The target is an SH3b domain-containing protein from Streptomycetaceae.

Target sequence: MAMDEHTDIATDATTDATTDAAADVSEDVAALAGSDDVTRYPIAPGYRVNVRTGPGTKYGIVRTLPYGMKIPVYCQKPGERVTGPYGTSNIWDNIANGQFVADAYVHTGSDGYIAPRCD

Starting antibody Fv, numbered sequentially along each chain: VH: EVQLVQSGAEVKKPGESLKISCKGSGYTSTIYRIGWVRQMPGKGLEWMGVIYLENSFTRYSPSFQGQVTISADKSISTAYLQWSSLKASDTAMYYCARIISIEYRKRREYFIYVWGKGTTVTVSS VL: QSVLTQPPSASGTPGQRVTISCSGSSSNIGDSLVYWYQQLPGTAPKLFIYRNNKRPSGVPDRFSGSKSGTSASLAISGLRSEDEADYYCAAWDYSLENIVFGTGTKVTVL

In silico complex, binder last:
Amino acid sequence: MAMDEHTDIATDATTDATTDAAADVSEDVAALAGSDDVTRYPIAPGYRVNVRTGPGTKYGIVRTLPYGMKIPVYCQKPGERVTGPYGTSNIWDNIANGQFVADAYVHTGSDGYIAPRCD
Amino acid sequence: EVQLVQSGAEVKKPGESLKISCKGSGYTSTIYRIGWVRQMPGKGLEWMGVIYLENSFTRYSPSFQGQVTISADKSISTAYLQWSSLKASDTAMYYCARIISIEYRKRREYFIYVWGKGTTVTVSS
Amino acid sequence: QSVLTQPPSASGTPGQRVTISCSGSSSNIGDSLVYWYQQLPGTAPKLFIYRNNKRPSGVPDRFSGSKSGTSASLAISGLRSEDEADYYCAAWDYSLENIVFGTGTKVTVL
């Protein structure tokens, strides 16, 4: 049955601790602008994750993410409690306009909020 | 080099609507976030809010929530600040700004990298 | 609204050292990096100090920043007439999840 969560473990490096340890050399502000981005997080290896129109499984599915996709998290809000590979959580991640995924399936490296609360 | 181009000065009467713009024109890096800052005559800088151009996610300062609308047109890298009914107290300079994210102690935080030249809005009878 | 407190003014004669304090809280200056903006009369603000104590290219080395606890400081050594401007500190506030500004300091060169 179903769209299988069938894939290998391979994901790109997740964001983890970075050492921005002080050096003697000042960093140019322009370099910071060139490296700016929206932080992205991989979905759990081996899963295809449904994208919902709201923070729960009662909301319609917009699409299903491919294996190993890295997604942006613009804001987070509470919703339906979901158990997934990263634990049980009521946090839902906004990944695009009107699109939410359960945080329990997203490798953020944190049990809590890592982005602003959604309005 | 990124520049922010703001629309021209506005003179309005109380009760009129207004929409001012801020267009990003850069050649080296993508603009992800544009913020708005108010400066009333002779006063300091006030943070109004930020918009993410990719999906129009918007976060307002509490003082401005419900007072203005921040919106964007991603296809032309443009953000807007809009009033449905202007008040004399809306008389101010309005700056747009490019907002850059950085990671600090495993958390994201944000700062103003580049300011637009500002749009003067005058609201008087 | 502003949540960072600065003195409204500071002054000195050419060549003197002027310091500007910026007082905040644990949710902003205490936990985040501090930025300083110079606003010359009739112009938009310009970034002068980033990440507490770093200068962008083109900012004179007589400008320096520091941070301790929930307070930050901008120092101008060798004060010059072109330094006459308004100076604002700014930081991200993790509780508000917004940028907050200082109240601003007008520096006058006597």
């Amino acid at each position: 049955m179903a769209m299988d969560e069938h894939t290998d473990i391979a994901t790109d490096a997740t964001t983890d601790a970075t050492t921005d340890a002080a050096a003697d050399v000042s960093e140019d502000v322009a370099a910071l602008a060139g490296s700016d981005d929206v932080t992205r997080y991989p979905i759990a290896p081996g899963y295809r994750v449904n994208v919902r129109t709201g923070p729960g499984t009662k909301y319609g599915i917009v699409r299903t993410l491919p294996y190993g996709m890295k997604i942006p998290v613009y804001c987070q809000k509470p919703g339906e409690r979901v158990t997934g590979p990263y634990g049980t959580s009521n946090i839902w991640d906004n990944i695009a306009n009107g699109q939410f995924v359960a945080d329990a399936y997203v490798h953020t490296g944190s049990d809590g909020y890592i982005a602003p609360r959604c309005d | 080099e990124v520049q922010l181009v703001q629309s021209g000065a506005e003179v309005k009467k109380p009760g009129e609507s207004l929409k001012i713009s801020c267009k990003g024109s850069g050649y080296t890096s993508t603009i992800y976030r544009i913020g708005w800052v108010r400066q009333m005559p002779g006063k300091g800088l006030e943070w109004m809010g930020v918009i993410y151009l990719e999906n129009s996610f918007t976060r307002y300062s509490p003082s401005f929530q419900g007072q203005v609308t921040i919106s964007a047109d991603k296809s032309i890298s443009t953000a807007y600040l809009q009033w449905s009914s202007l008040k004399a107290s809306d008389t101010a300079m309005y700056y747009c700004a490019r907002i850059i994210s950085i990671e600090y102690r495993k958390r994201r935080e944000y700062f103003i990298y580049v300011w637009g030249k500002g749009t003067t809005v005058t609201v008087s009878s | 609204q502003s949540v960072l407190t600065q003195p409204p003014s500071a002054s000195g004669t050419p060549g003197q050292r002027v310091t500007i304090s910026c007082s905040g809280s644990s949710s902003n200056i205490g936990d985040s990096l501090v930025y300083w903006y110079q606003q010359l009369p009739g112009t938009a603000p310009k970034l002068f100090i980033y990440r507490n104590n770093k200068r962008p290219s083109g900012v004179p080395d007589r400008f320096s920043g520091s941070k301790s606890g929930t307070s930050a400081s901008l120092a101008i050594s060798g004060l010059r007439s072109e330094d006459e401007a308004d100076y604002y500190c700014a930081a991200w506030d993790y509780s508000l999840e917004n940028i907050v500004f200082g109240t601003g300091t007008k520096v006058t060169v006597l």

All structures and binding effects described here come from computational prediction, not from laboratory measurement.

## Candidate 1

Q: Which direction does binding move with VL Y50D?

A: Upward, by prediction, making this the current lead. The framework tyrosine rests against target E27, V29 and L32 and hydrogen-bonds to the backbone of E27 and D28. Aspartate keeps only the V29 contact, but the pose shifts. VH F111 now reaches target V29, while VH R98 and VL R51 bond to the backbone of target A33 and E27, respectively. Removing the bulky ring may let these neighbours settle more favorably.

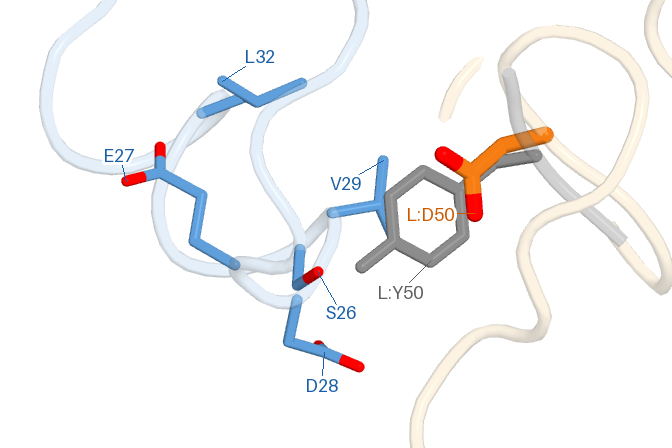
VL Y50D beside target E27, D28, V29 and L32, with the old side chain gray, the new one orange and target residues blue. Each close-up shows one of several predicted models, with close polar atoms joined by dashes; a bond that most other predictions lack is treated as absent in the text.

## Candidate 2

Q: Should I expect VH R59Q to boost binding?

A: No, expect a decline, so the current lead stands. This CDR-H2 arginine touches target P116, hydrogen-bonds to the R117 backbone and forms a salt bridge with D119. Shorter, neutral glutamine retains only the hydrogen bond, and the lost charge pairing and packing probably explain the drop.

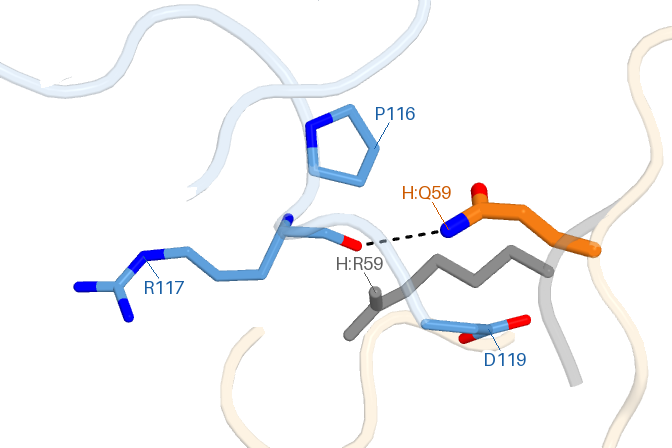
VH R59Q with target P116, R117 and D119.

## Candidate 3

Q: Could VL E97S give the binder a tighter hold on the target?

A: Yes, a tighter hold is predicted, and the substitution joins VL Y50D in the current lead. In CDR-L3, serine keeps glutamate's contact with target P116 and its bond to the R117 backbone, giving up only the packing against R117. A small, neutral residue may sit more easily near the target's acidic C-terminus.

Elsewhere, VH I102 meets target L32, VH R108 trades its bond to target T39 for one to the V73 backbone, and VH R59 loses its bond to target R117.

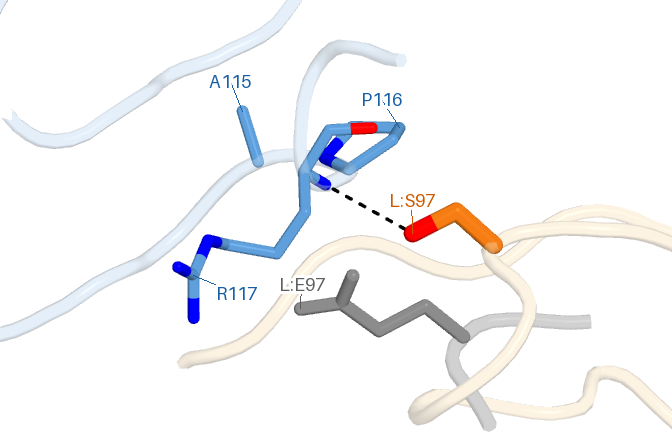
VL E97S with target A115, P116 and R117.

## Candidate 4

Q: What would you expect if VH R59Q were applied to the lead that now carries VL E97S?

A: Expect stronger binding, probably; this becomes the current lead. Here the arginine only grazes target R117 and has no salt bridge to lose, whereas glutamine restores the hydrogen bond to that residue's backbone. The same substitution thus seems costly when it replaces a well-engaged arginine and useful when it replaces an idle one.

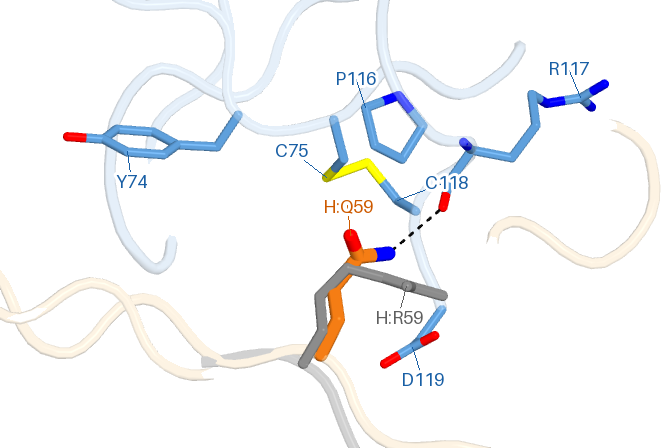
VH R59Q with target P116, R117, C118 and D119.

## Candidate 5

Q: Which direction does binding move with VL N53F?

A: Sharply downward in the model, so it is dropped. Neither asparagine nor phenylalanine holds a consistent target contact from this CDR-L2 position. Yet VH Y32 loses target V38, VH R33 loses its bond to the target D37 backbone, and VH E54 loses its salt bridge with target R40. Local contacts do not explain these distant losses.

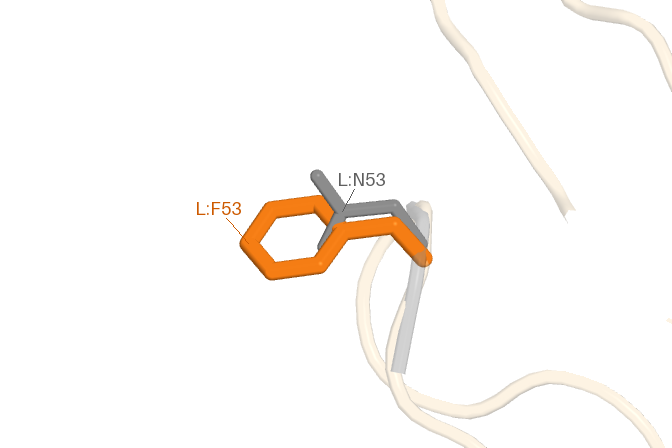
VL N53F, with the old binder laid onto the new pose and no target residue close enough to draw.

## Candidate 6

Q: Should I expect VH R108T to boost binding?

A: No, a decline is predicted, and arginine stays. Both residues pair their CDR-H3 backbone with that of target I114, an interaction that needs no particular side chain. Only arginine also bonds to the target V73 backbone, which threonine is probably too short to reach.

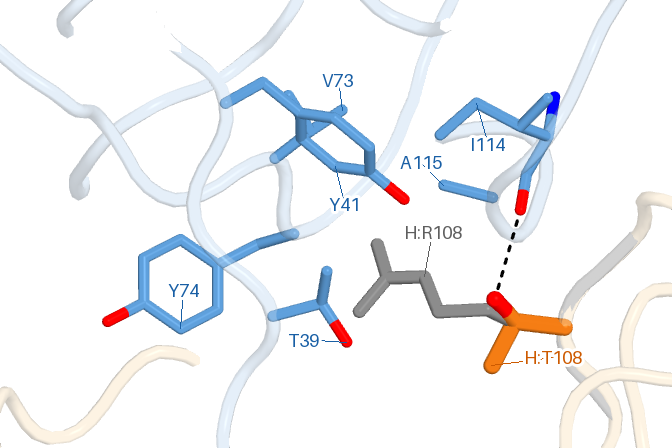
VH R108T with target T39, V73, Y74 and I114.

## Candidate 7

Q: Could VH S101R give the binder a tighter hold on the target?

A: No, the modelled hold is much looser, and serine stays. This CDR-H3 serine bonds to target D36 through both its backbone and its hydroxyl. Arginine keeps only the backbone bond and forms no salt bridge, while VH R108 loses its backbone pairing with target I114. A precisely placed small donor appears to matter more here than opposite charge.

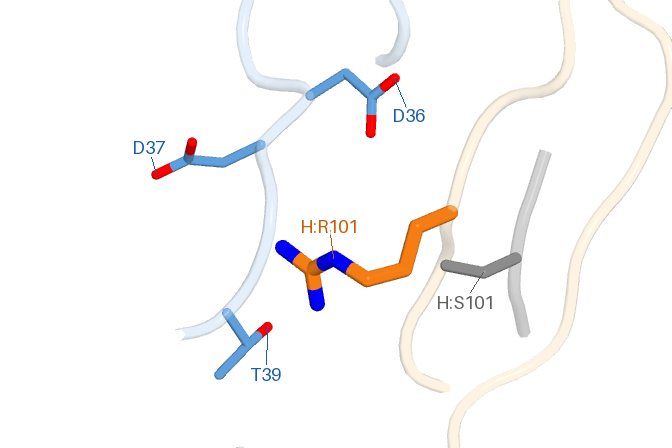
VH S101R with target D36, D37 and T39.

## Candidate 8

Q: What would you expect if VL R51Y were applied to the binder?

A: Expect much weaker binding, so the current lead stands. The CDR-L2 arginine hydrogen-bonds to the target E27 backbone and lies against L32. With tyrosine, the model finds no reliable binding arrangement. A rigid, neutral ring may be a poor substitute for a flexible, positive side chain along this acidic stretch.

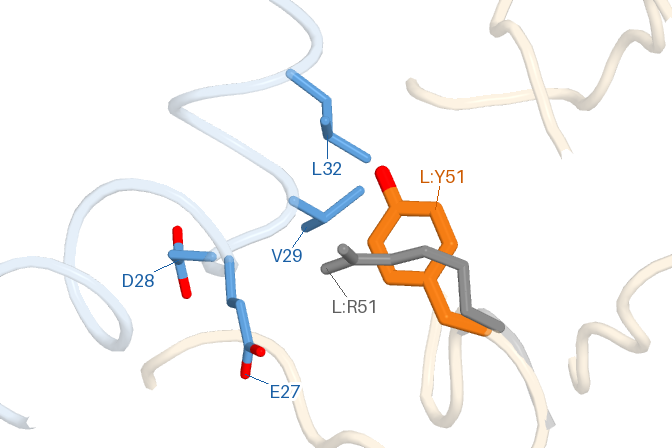
VL R51Y laid onto the earlier design's pose, with target E27, D28, V29 and L32.

## Candidate 9

Q: Which direction does binding move with VH R33P?

A: Steeply downward, by prediction, and it is set aside. The CDR-H1 arginine forms a salt bridge with target D36 and bonds to the D37 backbone. Proline can supply neither interaction and may also distort the loop. The variant cannot be placed on the target with confidence.

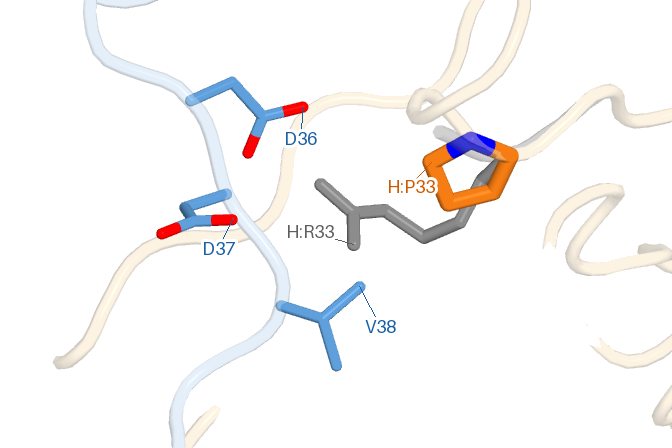
VH R33P laid onto the earlier design's pose, with target D36, D37 and V38.

## Candidate 10

Q: Should I expect VH Y52E to boost binding?

A: No, expect a large decline; tyrosine stays. Its ring extends from CDR-H2 to cover target V38 and Y74, whereas the glutamate variant yields no dependable pose. Replacing an aromatic surface with a charge probably suits this largely nonpolar patch poorly.

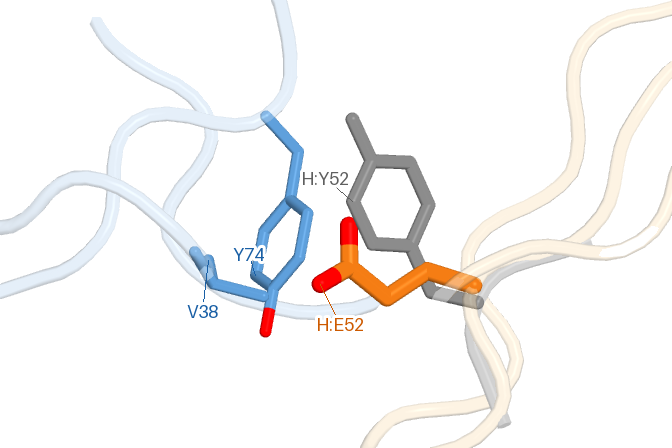
VH Y52E laid onto the earlier design's pose, with target V38 and Y74.

## Candidate 11

Q: Could VH E54D give the binder a tighter hold on the target?

A: No, a looser hold is predicted, so glutamate remains in CDR-H2. Both acids hydrogen-bond to target Y74, but only glutamate forms a salt bridge with target R40. Aspartate has the same charge and one fewer methylene, which suggests that reach makes the difference.

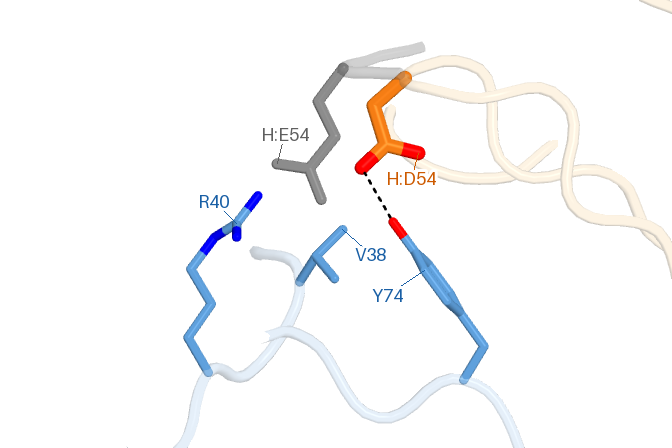
VH E54D with target V38, R40 and Y74.

## Candidate 12

Q: What would you expect if VH S29M were applied to the binder?

A: Far weaker binding is expected, and the current lead is unchanged. The CDR-H1 serine only brushes target A33 and G34, yet methionine leaves the model without a trustworthy pose. Such faint contacts do not account for the loss, though the larger side chain might crowd the target or reshape the loop.

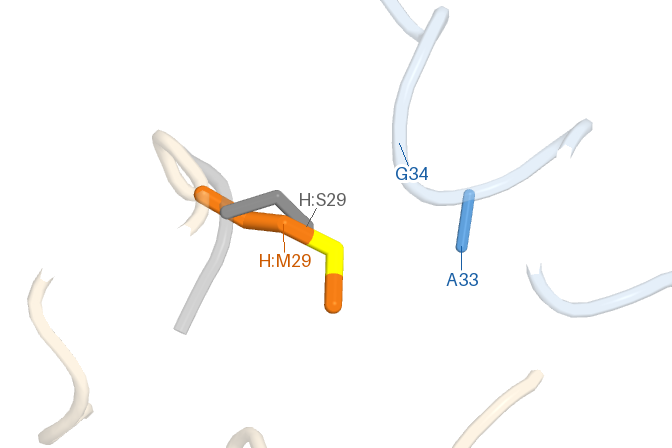
VH S29M laid onto the earlier design's pose, with target A33 and G34.

## Candidate 13

Q: Which direction does binding move with VL R51S?

A: Far downward in the model, so arginine stays. As with tyrosine, no convincing pose emerges. Since a small replacement fares badly too, excess bulk cannot be the whole explanation. Both variants probably miss arginine's combination of charge, reach to the target E27 backbone and packing against L32.

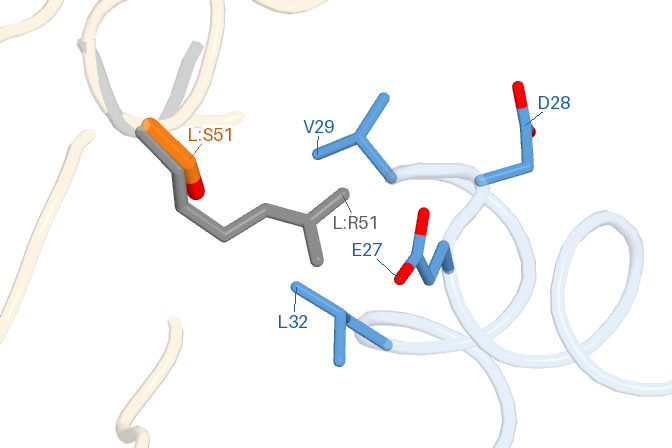
VL R51S laid onto the earlier design's pose, with target E27, D28, V29 and L32.

## Candidate 14

Q: Should I expect VH R98P to boost binding?

A: No, a steep decline is predicted, and it is not kept. At the base of CDR-H3, arginine bonds to the target A33 backbone, while proline makes no lasting target contact. Beyond removing that bond, proline may disturb a loop that carries several other contacts.

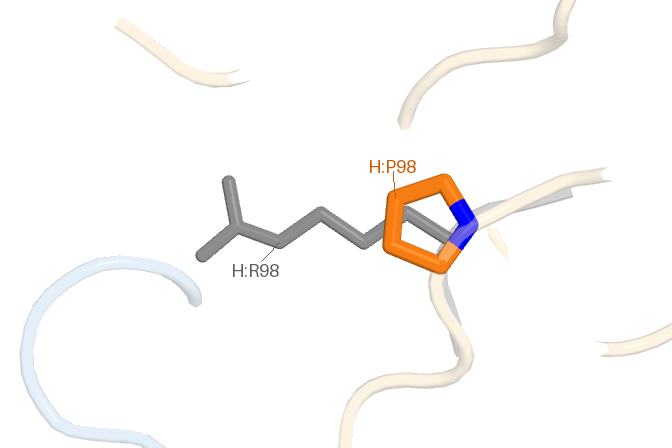
VH R98P, with the old binder laid onto the new pose and no target residue close enough to draw.

## What the target wants

The best design is candidate 4, combining VL Y50D/E97S with VH R59Q. It has a confidently modelled interface and is predicted to bind far better than the starting antibody.

Final sequence: VH: EVQLVQSGAEVKKPGESLKISCKGSGYTSTIYRIGWVRQMPGKGLEWMGVIYLENSFTQYSPSFQGQVTISADKSISTAYLQWSSLKASDTAMYYCARIISIEYRKRREYFIYVWGKGTTVTVSS VL: QSVLTQPPSASGTPGQRVTISCSGSSSNIGDSLVYWYQQLPGTAPKLFIDRNNKRPSGVPDRFSGSKSGTSASLAISGLRSEDEADYYCAAWDYSLSNIVFGTGTKVTVL

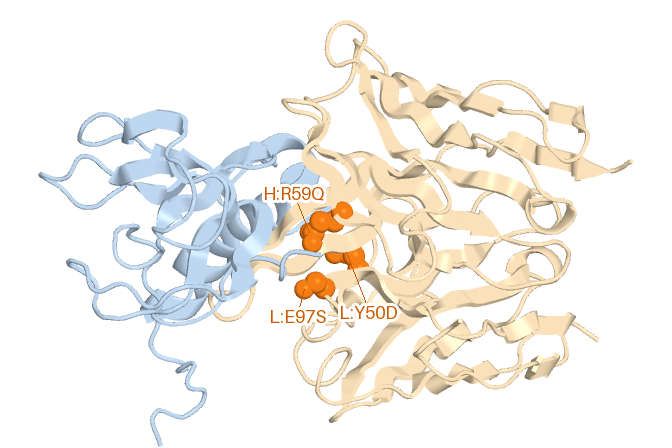
The whole final complex, with the target pale blue, the binder pale orange and side chains that differ from the start shown as orange spheres.

Along the target's acidic stretch from E27 to D37, the predictions favor arginines at VL 51, VH 98 and VH 33, each bonding to target backbone, with the last also pairing with D36. They favor a small hydroxyl at VH 101 for that same aspartate, and aspartate over tyrosine at VL 50. VH F111, VH Y113 and VL L47 provide nonpolar cover for target V29, though these positions are untested.

Around target V38, R40 and Y74, the preference is for an aromatic ring at VH 52 and glutamate's full length at VH 54, with a long donor at VH 108 reaching the V73 backbone. At target P116 and R117, neutral hydrogen-bonding residues do best: serine at VL 97 and, once that is present, glutamine at VH 59.

The predictions argue against shortening side chains that make well-placed polar contacts, putting proline at VH 33 or VH 98, and introducing charge at VH 52 or VH 101. They also disfavor bulky hydrophobic residues at VH 29 and VL 53, even though those positions make little or no contact with the target.